A tryptophan set among the leucines, isoleucines and phenylalanines of a largely helical surface marks the site on this target, a DUF4870 domain-containing protein from a Chloroflexota bacterium. The binder is a 64-residue miniprotein with three helices. All structures and binding effects described here are computed estimates, and only experiments could confirm them.

Target sequence: MENKSELIEQLQSLIAIKILHAIALSFSFLYGPLTGLAWIIICLKNKKFEWDASTNTINFTALVVFLVLVWTKRLLDKKIETIKSKLAG

Starting binder: SPEFLYYLAKIFDADSEEMPPSELFEVMGKILEKVEERAEDVESPDEFYEVVGESAEEVAEEEQ

Here is the predicted structure of the unmutated complex.
Amino acid sequence: MENKSELIEQLQSLIAIKILHAIALSFSFLYGPLTGLAWIIICLKNKKFEWDASTNTINFTALVVFLVLVWTKRLLDKKIETIKSKLAG
Amino acid sequence: SPEFLYYLAKIFDADSEEMPPSELFEVMGKILEKVEERAEDVESPDEFYEVVGESAEEVAEEEQ
């Protein structure tokens, strides 16, 4: 990992991981905070049904995953920036 | 809804110092506004997910 060819391979790997990470963020946002807030709105205006236990579990798990992915995005971006800096200089 | 997921992935792929990105809050607000408009019609979990998905798709189309 000490020559430019190795740094370029590393950067390409991290960029691919960043794309997958963004897709995971999108799924977790949809099923976590977005769906959770939408459910709260429905409950405030019209409560004609209840979520079952599996739906509650999916929503909570997606919320936790989303928060973890938000946190790890900073670490991933920092790693990518470090490699770009090494290639530039 | 594939279009919405693609749109979100582009937001999250962008380099941003803010997390969550400020555009995400705007998008979420627009989607929830559409959900609120249709809230009276929701009578089942299947309808709930359909309303959320359709609202998200509409916002994704409006933003492109």

What happens when the binder takes Leu5Ala in helix 1 and Ile31Gly in helix 2? Predicted affinity falls, and the starting design remains the current lead. Leu5 rests against target Ser26 and Phe27, whereas alanine offers only a backbone hydrogen bond to Ser26. Glycine nearly loses the contact of Ile31 with target Leu34. Lost nonpolar surface at either position could be responsible.

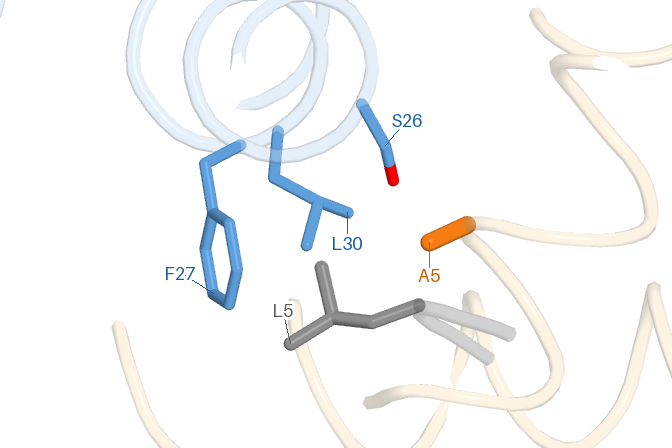
Leu5Ala near target Ser26, Phe27 and Leu30, with the old side chain gray, the new one orange and target residues blue. The close-ups each come from a single predicted structure, whose polar contacts are dashed; the text goes by what most predictions agree on, which may be fewer bonds.

How does helix 2 respond to Leu24Ile, Leu32Ala and Glu36Lys? The mutant is strongly disfavored by the calculation and cannot be placed reliably. In the current lead, Leu24 meets target Phe29, Leu32 nestles among target Leu34, Leu37, Ala38 and Ile41, and Glu36 forms a salt bridge with target Lys45. Alanine probably leaves a gap, and lysine may repel Lys45.

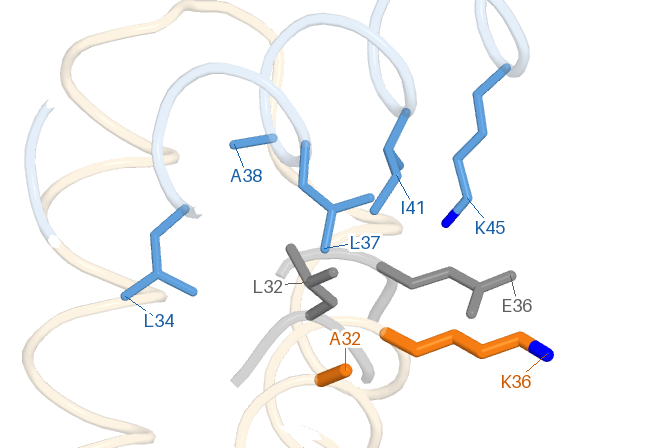
Leu32Ala and Glu36Lys with target Leu34, Leu37, Ala38, Ile41 and Lys45.

What about Asp13Met, Glu36Ala and Phe48Met, one in each helix? The set is predicted to be beneficial and becomes the current lead. Met13 keeps the backbone hydrogen bond to target Lys18 and adds packing against Lys18, Ile19 and Ala22. Ala36 gives up the salt bridge but still touches target Lys45. Met48 retains target Trp39 and Ile42 from the broader patch the ring covered. The new nonpolar contact at position 13 may outweigh these losses, though no mutant isolates it.

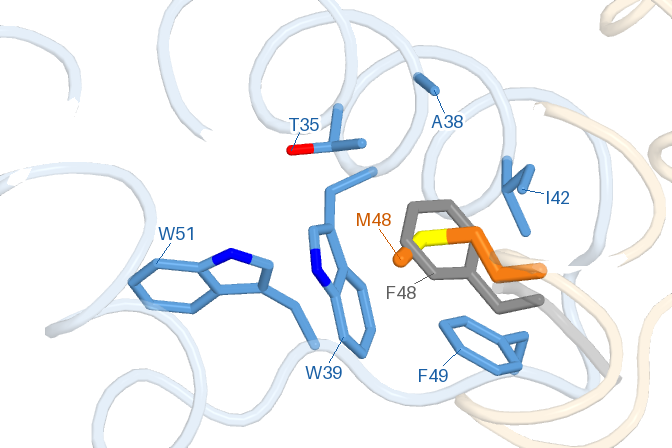
Phe48Met with target Thr35, Ala38, Trp39, Ile42, Phe49 and Trp51.

What follows from Phe12Tyr with Leu32Trp? Predicted affinity falls sharply, and no trustworthy complex emerges. Binder Phe12 sits among target Ala22, Leu25, Ser26 and Phe66, mostly nonpolar surroundings where a hydroxyl may be costly to bury. Tryptophan may also be too bulky for the space Leu32 fills.

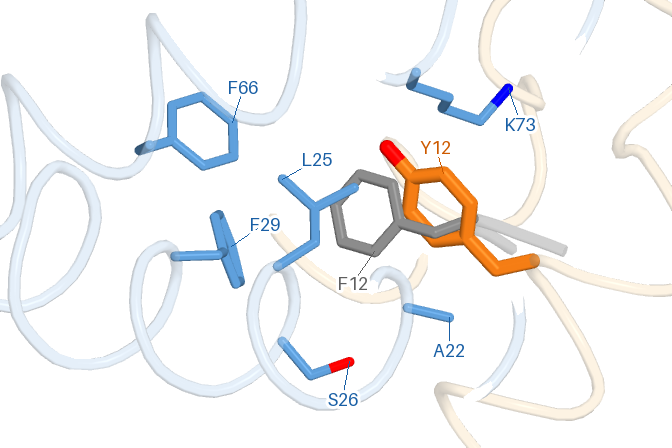
Phe12Tyr among target Ala22, Leu25, Ser26, Phe29 and Phe66.

What does Glu61Arg in helix 3 do alone? It is computed to be favorable and joins the current lead. Neither side chain makes lasting contact with the target, so the contacts do not explain the gain.

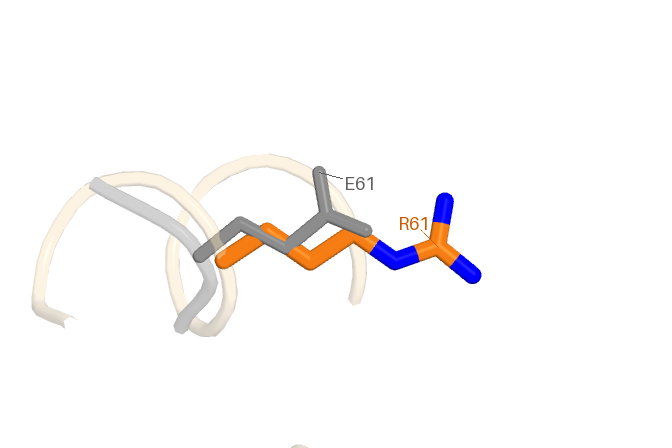
Glu61Arg, with no target residue near enough to draw.

How do Leu5Ala, Glu40Leu and Glu43Gln fare? They are predicted to be deleterious. Leu40 gains contact with target Asn46, and Gln43 only grazes target Phe49 and Glu50. Ala5 loses target Phe27 and scarcely reaches Ser26, while the salt bridge from binder Asp15 to target Lys18 disappears. Shortening Leu5 is again a plausible cause.

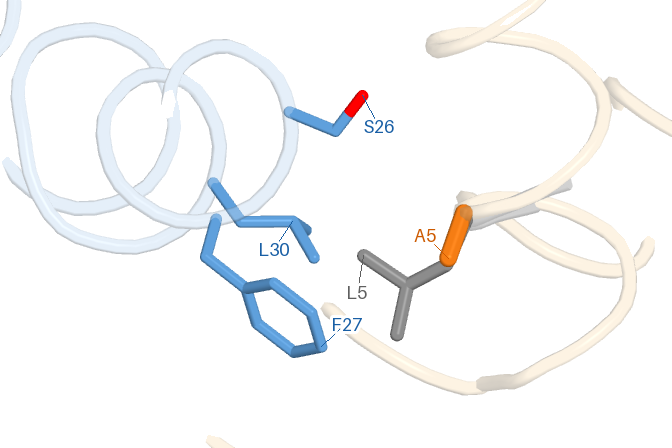
Leu5Ala beside target Ser26, Phe27 and Leu30.

And if Leu5Val accompanies Val42His? The calculation disfavors the pair. Val5 keeps target Phe27 but loses Ser26. In the loop after helix 2, His42 gives up valine's packing against target Ile42 and Phe49 and its backbone hydrogen bond to Asn46. The fit appears to loosen in both places.

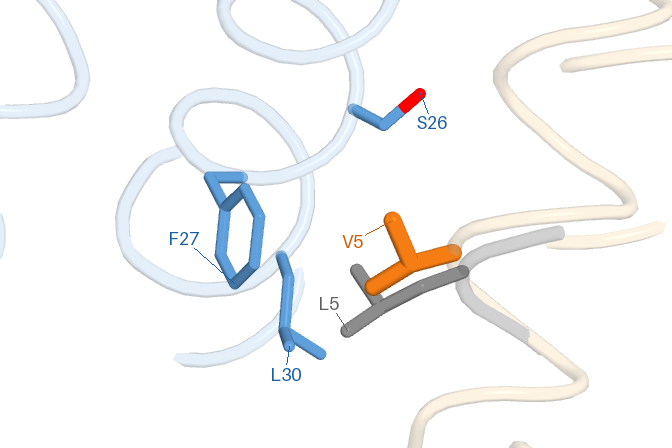
Leu5Val beside target Ser26, Phe27 and Leu30.

What is the effect of Ser1Phe, Phe12Arg and Tyr49Trp? The mutant is computed to be highly unfavorable, with no dependable binding geometry. In the current lead, Ser1 merely brushes target Leu30, while Tyr49 lies against target Tyr31, Thr35 and Thr55. A charge in the nonpolar pocket around binder Phe12 is a likely problem, although the other substitutions may contribute.

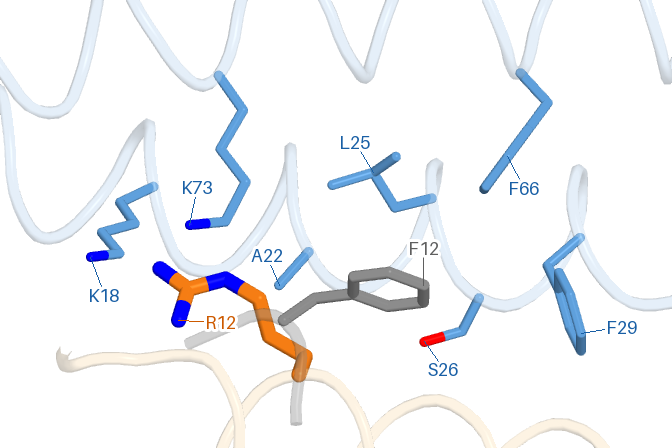
Phe12Arg, overlaid on the earlier design's pose, with target Ala22, Leu25, Phe29, Phe66 and Lys73.

Where do Met19Ile and Ile31Asp take the design? Predicted affinity falls steeply, and the binder's placement becomes uncertain. Met19 reaches from a loop to target Val70 and Lys73, and Ile31 covers target Leu34. Aspartate would presumably have to shed water beside that leucine without gaining a charged partner.

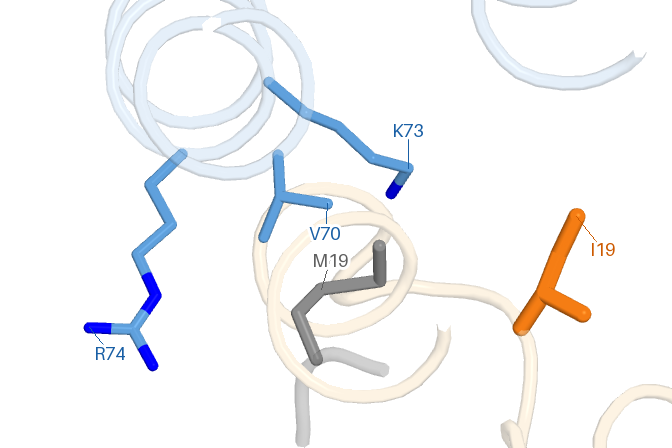
Met19Ile, overlaid on the earlier design's pose, with target Val70, Lys73 and Arg74.

What comes of Asp15Tyr with Tyr49Trp? The pair is predicted to be strongly deleterious. Tyr15 trades the salt bridge to target Lys18 for broad packing and a hydrogen bond to target His21, and Trp49 adds target Ile58. However, binder Leu5 loses target Ser26 and Phe27, and binder Phe4 loses target Leu34. The larger rings may win their contacts by displacing helix 1.

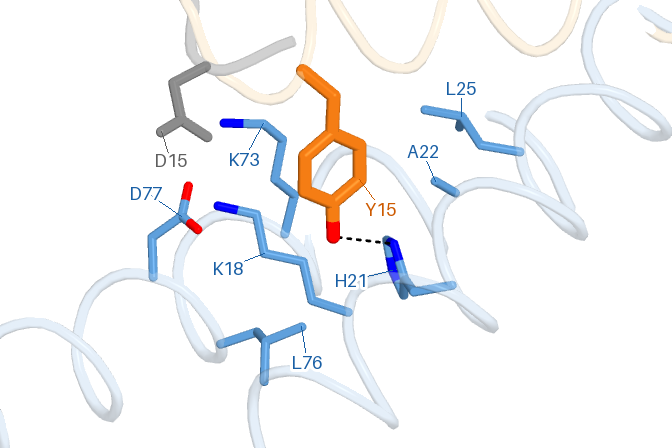
Asp15Tyr, with the old binder overlaid on the new pose, near target Lys18, His21, Ala22, Leu25 and Lys73.

How does the binder take Phe4Gln, Ser44Thr and Tyr49Ala? The calculation heavily disfavors them. Phe4 spans target Phe29, Leu30 and Leu34, but glutamine keeps only Leu30. Ala49 loses hold of the target altogether, and Thr44 stays peripheral. Removing aromatic cover from separate patches probably accounts for the decline.

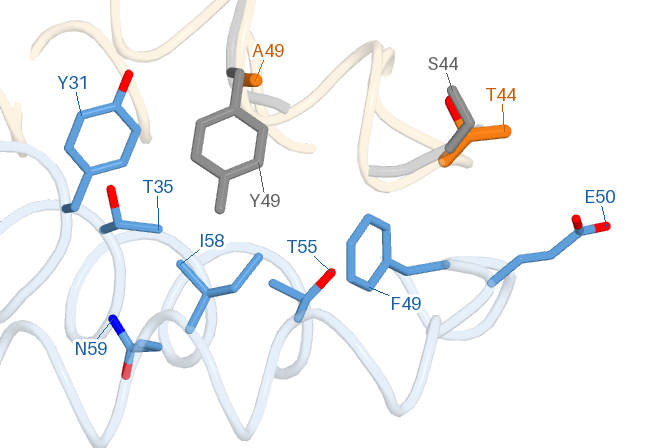
Tyr49Ala and Ser44Thr with target Tyr31, Thr35, Phe49, Glu50 and Thr55.

What of Met19Val, Leu24Phe and Ala39Val? Together they are computed to be very unfavorable. Both valines keep their predecessors' partners, and Phe24 adds target Phe66 to Phe29. Binder Met28 and Ala36 lose target Leu34 and Lys45, respectively. Crowding is possible, but the contacts do not readily explain so large a drop.

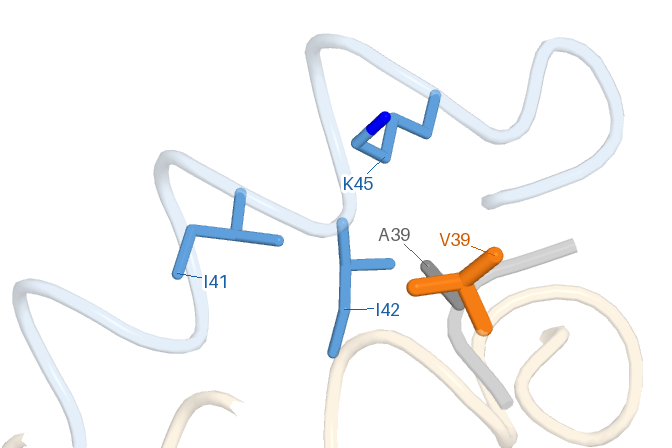
Ala39Val beside target Ile41, Ile42 and Lys45.

What changes with Asp46Glu and Glu63Leu in helix 3? Predicted affinity rises, and both enter the current lead. Neither position steadily touches the target before or after. Elsewhere, binder Pro45 gains target Thr55, while binder Met19 and Met28 lose target Lys73 and Leu37, shifts that offer no clear explanation.

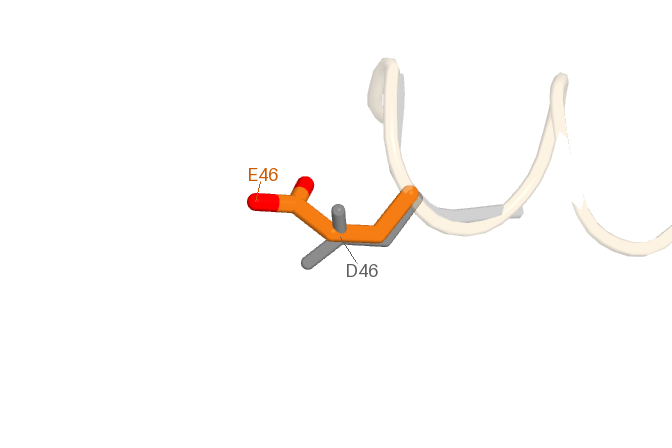
Asp46Glu, with no target residue near enough to draw.

What do Phe12Ile, Val35Thr and Asp41Tyr do together? Predicted affinity falls markedly. Ile12 keeps target Ala22 and Leu25 and picks up Lys73, but loses Ser26, Phe29 and Phe66. In helix 2, the more polar Thr35 only skims target Ala38 and Ile42, where valine sits snugly, and Tyr41 lacks even aspartate's faint contact with target Asn46. Isoleucine seems unable to fill the pocket as the flat aromatic ring does, and looser packing at position 35 may add to the cost.

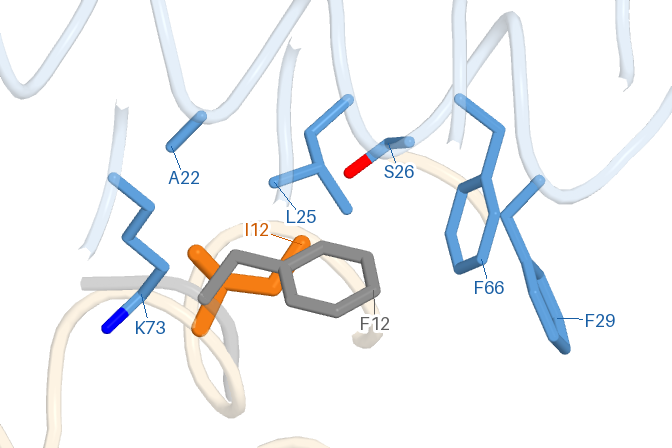
Phe12Ile among target Ala22, Leu25, Ser26, Phe29, Phe66 and Lys73.

How do Leu8Met and Ile31Thr compare? They are predicted to be about neutral and are not carried forward. Met8 preserves contact with target Ser26 and Phe29, and Thr31 with target Leu34. Threonine's methyl group may supply nonpolar contact that glycine and aspartate cannot.

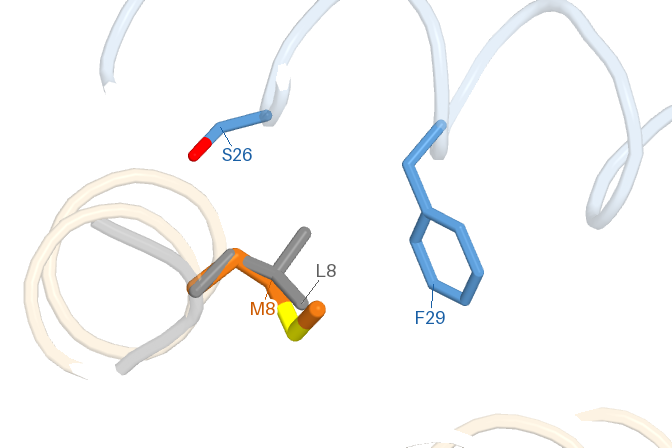
Leu8Met beside target Ser26 and Phe29.

What results from Ser1Pro, Leu24Ala and Ser44Gly? The mutant is disfavored by the calculation. Pro1 settles against target Leu30, Ala24 still reaches target Phe29, and Gly44 remains marginal. The contacts leave the cause open, though alanine may cover the ring less fully and glycine may loosen the loop.

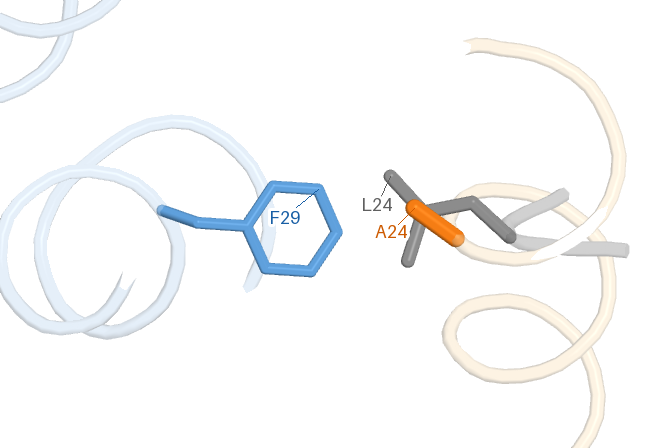
Leu24Ala beside target Phe29.

The best design overall carries Asp13Met, Glu36Ala, Asp46Glu, Phe48Met, Glu61Arg and Glu63Leu, and its predicted binding is far better than that of the start.

Final binder: SPEFLYYLAKIFMADSEEMPPSELFEVMGKILEKVAERAEDVESPEEMYEVVGESAEEVARELQ

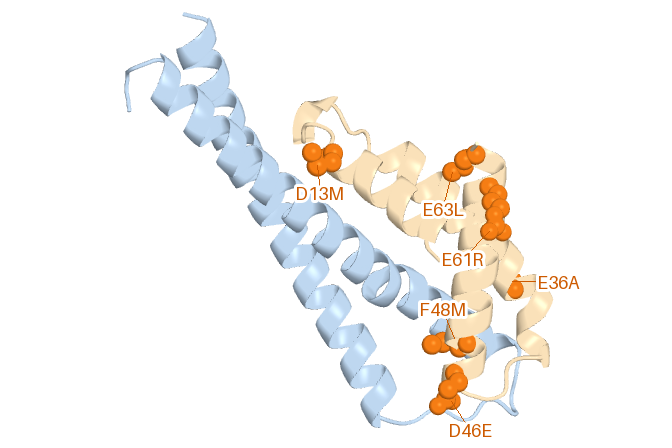
The whole final complex, with the target pale blue, the binder pale orange and side chains that differ from the start as orange spheres.

The predictions favor a binder that covers this target's nonpolar surface with closely sized side chains. On helix 1, that means phenylalanine at position 4, leucine at 5, leucine or methionine at 8, methionine at 13, and Phe12 in the pocket formed by target Ala22, Leu25, Ser26, Phe29 and Phe66. On helix 2, they favor Leu24 against target Phe29, isoleucine or threonine at 31 against target Leu34, and Leu32 and Val35 along the stretch from target Leu34 to Ile42, with small alanines at 36 and 39. Binder Val42, Met48 and Tyr49 complete the interface, with Met48 lying against target Trp39 and Trp51. Arg61 is favored, as are Glu46 and Leu63 together, despite having no steady target contact.

The predictions argue against trimming the main hydrophobic side chains, placing charges at positions 12 or 31, and introducing larger rings merely to add contacts. Because most substitutions are tested in groups, these preferences for individual positions remain inferences.